The nanobody covered a patch of an archaeal SCP2 domain-containing protein where helices, bearing exposed phenylalanines, lie next to a lysine-rich stretch of β-sheet.

Target sequence: MKNLNMGFFGLYLLMSGREAYQQAVRIVEAVKSRADLLKKLEGWERVFQFKPSDADPFYIEVSAGSMKIVEGLHPTPTSTIEASQQDLVSVMKGELDAVKAFFSGRLKVKGNIFATQELNDLLSSTFK

Starting nanobody (VHH): EVQLLESGGGLVQPGGSLRLSCAASGFTLRLYYLSWVRQAPGKGPEWVSGIIGSSGSTYYADSVKGRFTISRDNSKNTLYLQMNSLRAEDTAVYYCAKLNDNDGGASDFEYRGQGTLVTVSS

All structures and binding outcomes here were predicted by computation, not measured. Residues are numbered sequentially along each chain, without an antibody scheme.

At the start, binder Y33, S35, W47, I52, Y59 and F109 surrounded target F103, while binder Y33, L99 and F109 met target F102. The side chain of binder D62 and the backbone of Y60 held target K100, and CDR3 formed backbone hydrogen bonds with target V109 and G111. Each trial was compared with the parent sequence, meaning the best design up to that point.

## Trial 1: L99G and F109I

With L99G and F109I, the nanobody was predicted to bind far more weakly. Binder L99 had rested against target F102 and I113, and binder F109 against target F102 and F103. The variant could not be placed reliably, perhaps because shrinking both side chains removed too much hydrophobic surface.

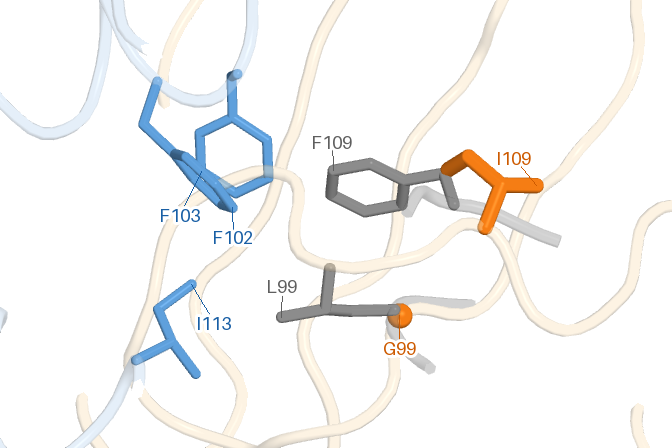
L99G and F109I are overlaid on the earlier pose, with old side chains gray, new ones orange, and target F102, F103 and I113 blue. In every panel, a dashed line is a polar contact in that particular model; the discussion ignores those that don't recur across predictions.

## Trial 2: S35V and S107K

The pair S35V and S107K was computed to be unfavorable. Binder S35 had touched target F103, and binder S107 had paired with the backbone of target V109. Larger side chains may have crowded these sites, but no dependable structure emerged to show it.

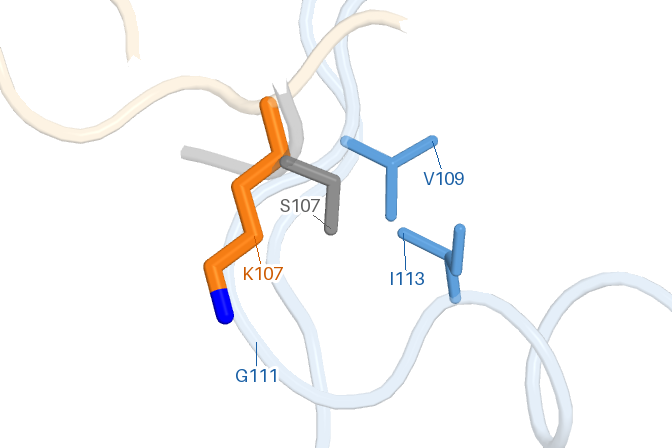
S107K is shown with target V109, G111 and I113.

## Trial 3: D101N

D101N was predicted to boost binding and entered the parent sequence. This CDR3 aspartate had only grazed target G111, whereas the asparagine lay against target F114, and binder S107 gained contact with target F102. A neutral amide probably cost less than a charged carboxylate to place beside this nonpolar surface.

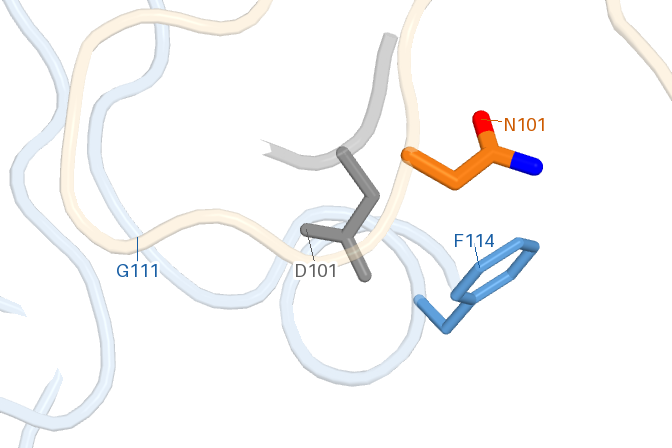
D101N is shown with target G111 and F114.

## Trial 4: G50W and L99V

Together, G50W and L99V were predicted to destabilize the complex severely. Binder G50 had sat just within reach of target F103, and binder L99 against target F102. No reliable binding mode was found. Crowding by tryptophan and the shorter reach of valine were both plausible causes.

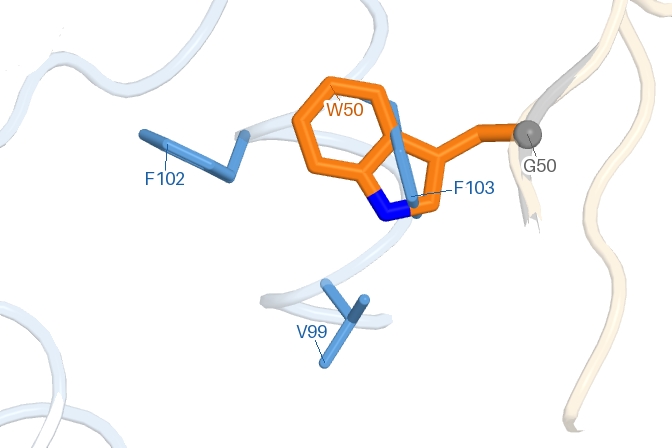
G50W is overlaid on the earlier pose beside target V99, F102 and F103.

## Trial 5: Y33I and N101D

Combining Y33I with N101D gave a design far inferior by the score. Binder Y33 had lain against target F102 and F103 and hydrogen-bonded to Q117, while binder N101 had met target F114. The variant's placement was uncertain, and this trial could not divide the blame between losing the ring and restoring the charge.

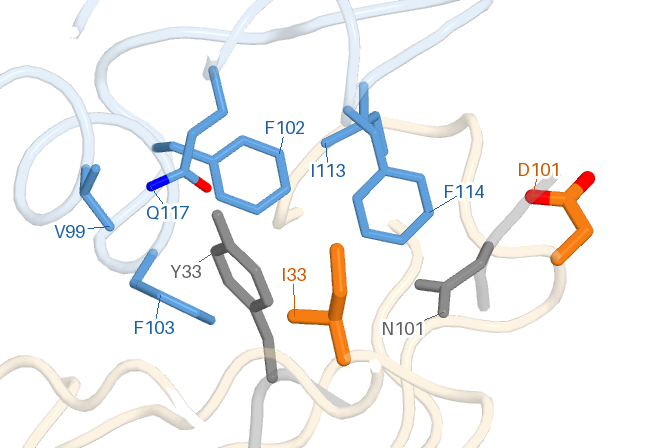
Y33I and N101D appear with target F102, F103, F114 and Q117.

## Trial 6: Y33I

Y33I alone was predicted to diminish binding sharply, again without a trustworthy model of the complex. Replacing this CDR1 tyrosine was therefore enough for a large loss. Isoleucine is hydrophobic, but offers neither a ring for the target phenylalanines nor a hydroxyl for target Q117, which probably explained the result.

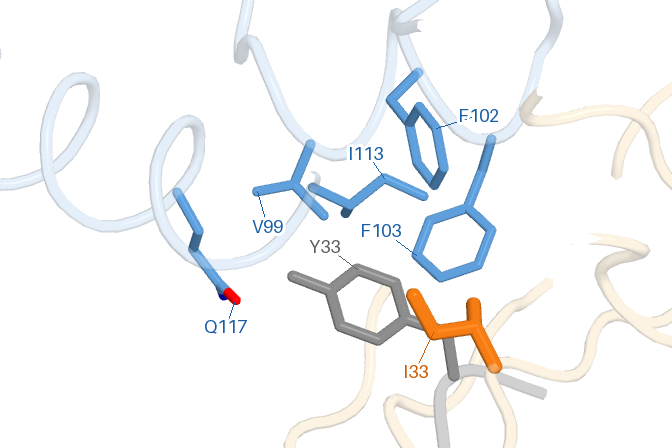
Y33I appears with target F102, F103, I113 and Q117.

## Trial 7: Y33M and G50W

Y33M with G50W was computed to be strongly unfavorable. Methionine could not reproduce tyrosine's hydrogen bond to target Q117, and tryptophan may have intruded on target F103. With no credible arrangement of the two chains and neither substitution made alone, the cause stayed unresolved.

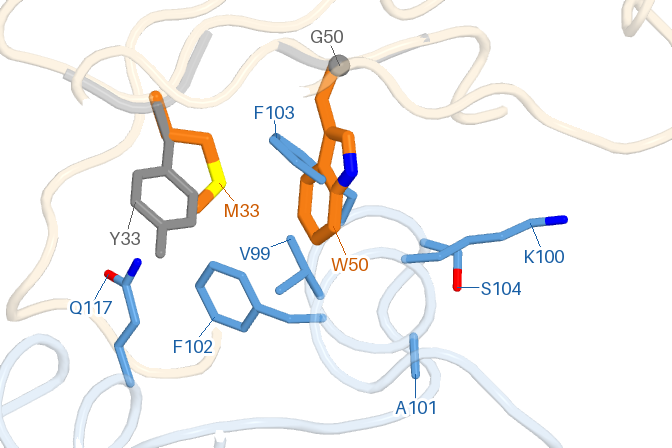
Y33M and G50W are overlaid on the earlier pose near target F102, F103 and Q117.

## Trial 8: Y33I and N102D

A variant carrying Y33I and N102D was predicted to bind more weakly. Binder I33 still reached target F102 and F103, but the bond to Q117 was gone. Binder Y59 and Y60 also let go of target K100, and binder S107 lost its backbone bond to target V109. Binder position 102 made no consistent contact either way, so the contacts did not explain why the loss was milder than with Y33I alone.

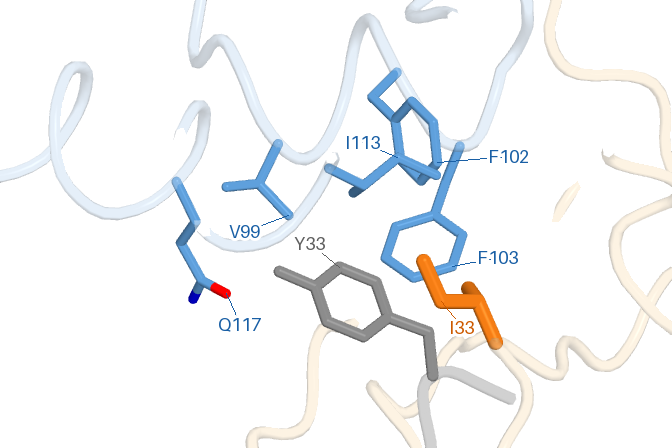
Y33I is drawn among target V99, F102, F103 and Q117.

## Trial 9: A106Y and S107A

A106Y and S107A were predicted to stabilize the complex, and both were carried forward. Binder A106 had only brushed target V109 and K110, whereas tyrosine lay against target E82 and K110 and hydrogen-bonded to E82. Binder A107 kept serine's contact with target F102 and its backbone bond to V109, which needs no hydroxyl. The new contacts suggested a role for tyrosine, although the substitutions were not separated.

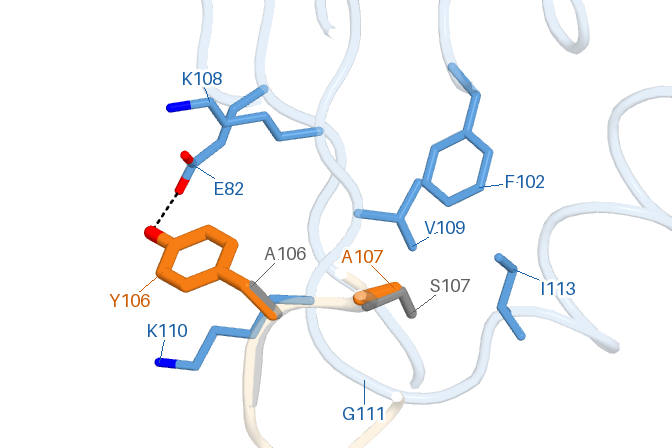
A106Y and S107A are shown with target E82, F102, V109 and K110.

## Trial 10: G104T

G104T left predicted binding essentially unchanged and was not kept. The glycine had skimmed target K110 and G111, and threonine skimmed only K110. The added side chain apparently found little to engage.

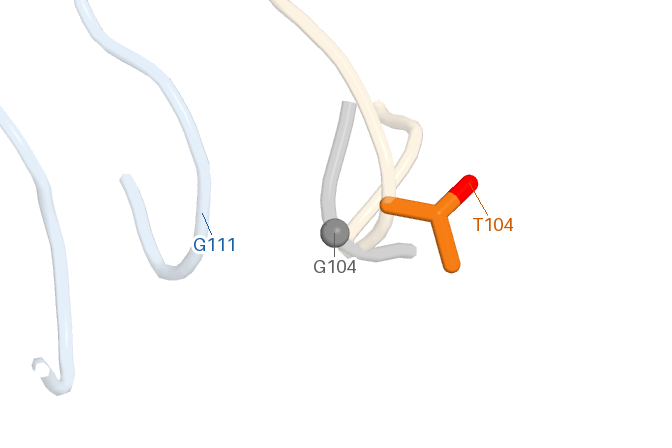
G104T is drawn beside target G111.

## Trial 11: Y59T

By the score, Y59T was inferior to the parent sequence. This CDR2 tyrosine had spanned target V99, K100 and F103, whereas threonine no longer reached V99. Binder I52 picked up that contact, but apparently did not make up for the missing ring.

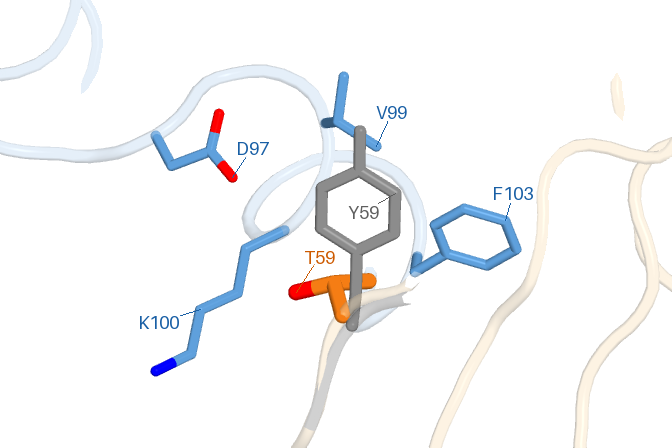
Y59T appears with target D97, V99, K100 and F103.

## Trial 12: Y33I

Y33I, now in the parent sequence containing Y106 and A107, was predicted to diminish binding greatly. Isoleucine kept contact with target F103 but lost F102 and the hydrogen bond to Q117. A new contact between binder A107 and target I113 did not compensate, suggesting that the revised CDR3 had not eased the need for tyrosine.

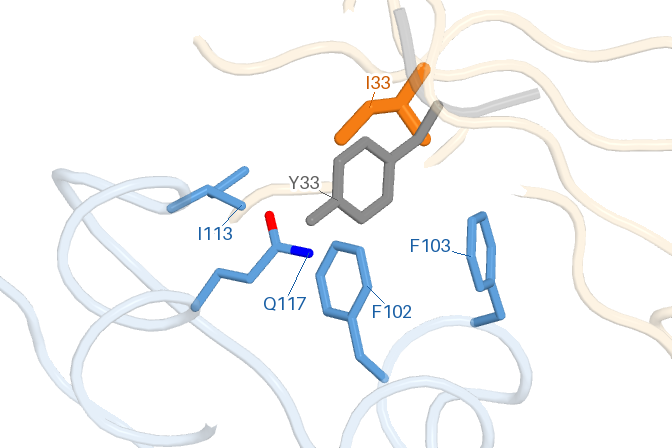
Y33I is shown against target F102, F103, I113 and Q117.

## Trial 13: N102D and G105E

With N102D and G105E, the nanobody was predicted to bind more tightly and became the parent sequence. Binder position 102 still had no lasting contact. Binder E105 gave up glycine's backbone bond to target G111 and only lightly touched target K110. However, binder N101 now hydrogen-bonded to the G111 backbone and leaned on target I113, while binder Y106 reached target T80. The gain may have come from the loop resettling, perhaps helped by negative charge near the target lysines.

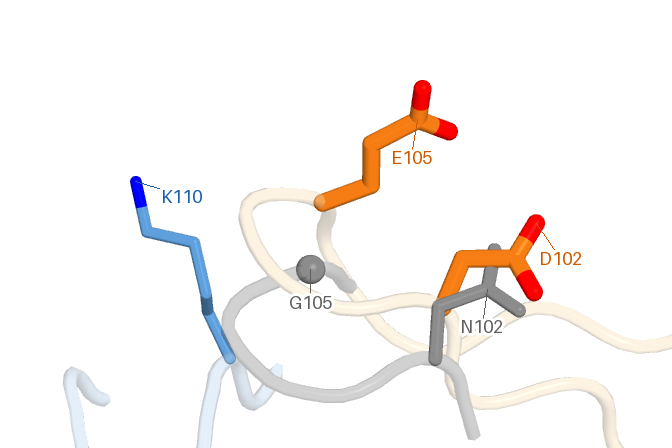
N102D and G105E are drawn with target K110.

## Trial 14: S57K and Y106A

S57K plus Y106A was computed to be unfavorable. Binder Y106 had stretched across target T80, E82, K108, V109 and K110, whereas alanine scarcely reached V109 and K110. Binder position 57 had no regular partner before or after. Lost coverage of the sheet was the likelier cause, though an effect of the added lysine could not be excluded.

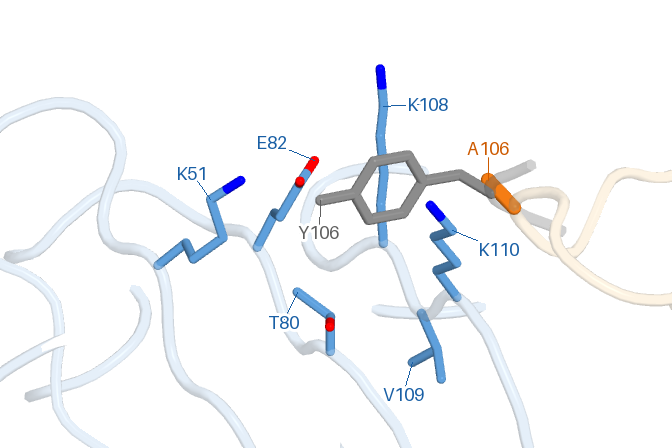
Y106A appears with target T80, E82, K108, V109 and K110.

## Trial 15: Y59N and G104S

Y59N and G104S were predicted to destabilize the complex markedly, and the variant had no well-defined placement. Binder Y59 had covered target V99, K100 and F103, while binder G104 had only grazed target K110. The earlier threonine substitutions at these positions pointed toward the lost ring, without isolating it here.

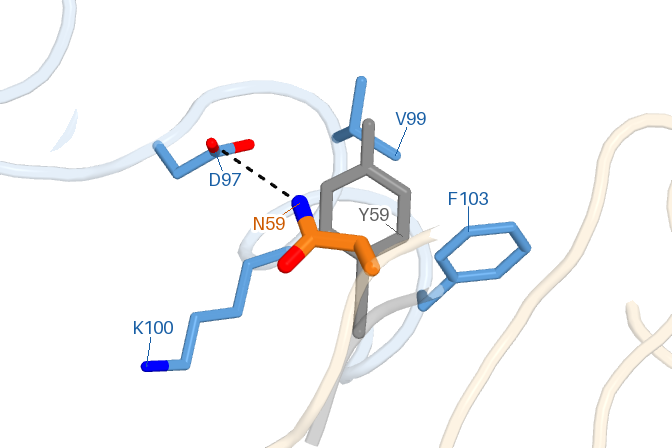
Y59N is shown with target D97, V99, K100 and F103.

## Trial 16: Y106W and F109I

The design with Y106W and F109I was far inferior by the score. Binder Y106 had covered the target's sheet and binder F109 had touched target F103, but the new contacts could not be modelled with confidence. F109I had also featured in the large loss of trial 1, making it a suspect, although it was never tested alone.

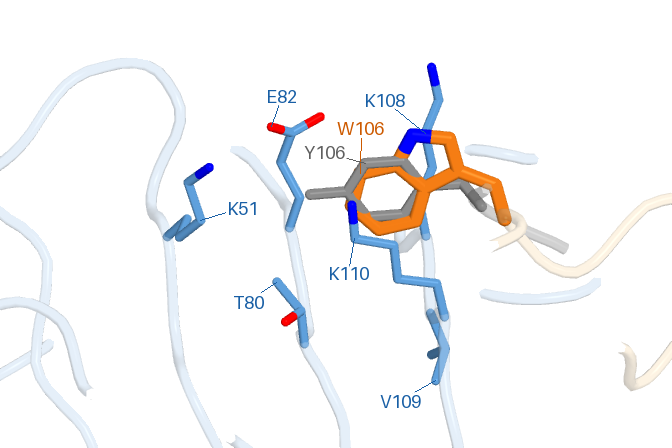
Y106W is drawn with target T80, E82, K108, V109 and K110.

## Trial 17: D102N

The reversion D102N was computed to be about neutral, so the parent sequence kept D102. Neither side chain engaged the target consistently. Because E105 remained in place, the result suggested that G105E had supplied most of the gain in trial 13.

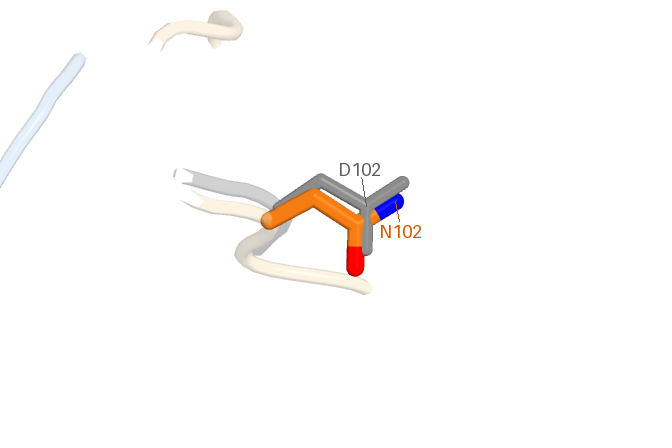
D102N is shown with no target residue close enough to draw.

## The best design and what the predictions favored

The best design came from trial 13 and was predicted to bind far more tightly than the start, with a confidently modelled interface. It carried D101N, N102D, G105E, A106Y and S107A, all in CDR3.

Final sequence: EVQLLESGGGLVQPGGSLRLSCAASGFTLRLYYLSWVRQAPGKGPEWVSGIIGSSGSTYYADSVKGRFTISRDNSKNTLYLQMNSLRAEDTAVYYCAKLNNDDGEYADFEYRGQGTLVTVSS

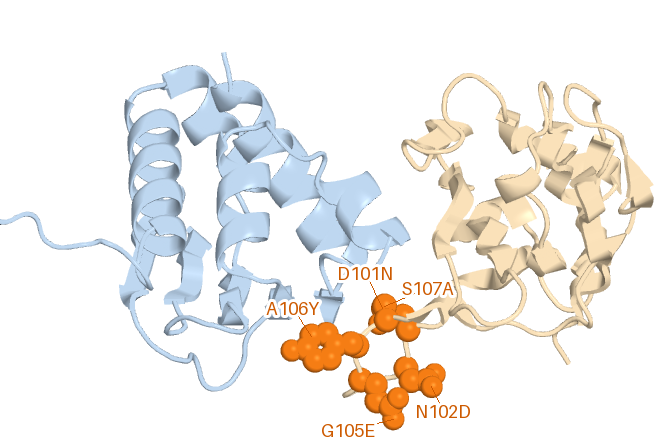
The whole final complex is shown with the target pale blue, the binder pale orange, and side chains that differ from the start as orange spheres.

The predictions favored an aromatic and aliphatic enclosure around target F102 and F103, built from binder Y33, W47, I52, Y59, L99 and F109. The evidence was clearest for tyrosine at binder 33, which also bonded to target Q117, and at binder 59, where the ring extended to target V99. Binder Y60 and D62 held target K100 through a backbone hydrogen bond and a salt bridge, though neither was varied.

Along the target's sheet, the favored CDR3 had a neutral amide at 101, glutamate rather than glycine at 105, tyrosine at 106, and a small residue at 107 whose backbone paired with target V109. Binder positions 102 and 104 tolerated the single substitutions tried.

The predictions argued against trading the tyrosine at binder 33 or 59 for a smaller, nonaromatic residue, and against aspartate at 101. Shrinking binder 99, 106 or 109, or adding bulk at 35, 50 or 107, also looked best avoided, though that evidence came only from paired substitutions.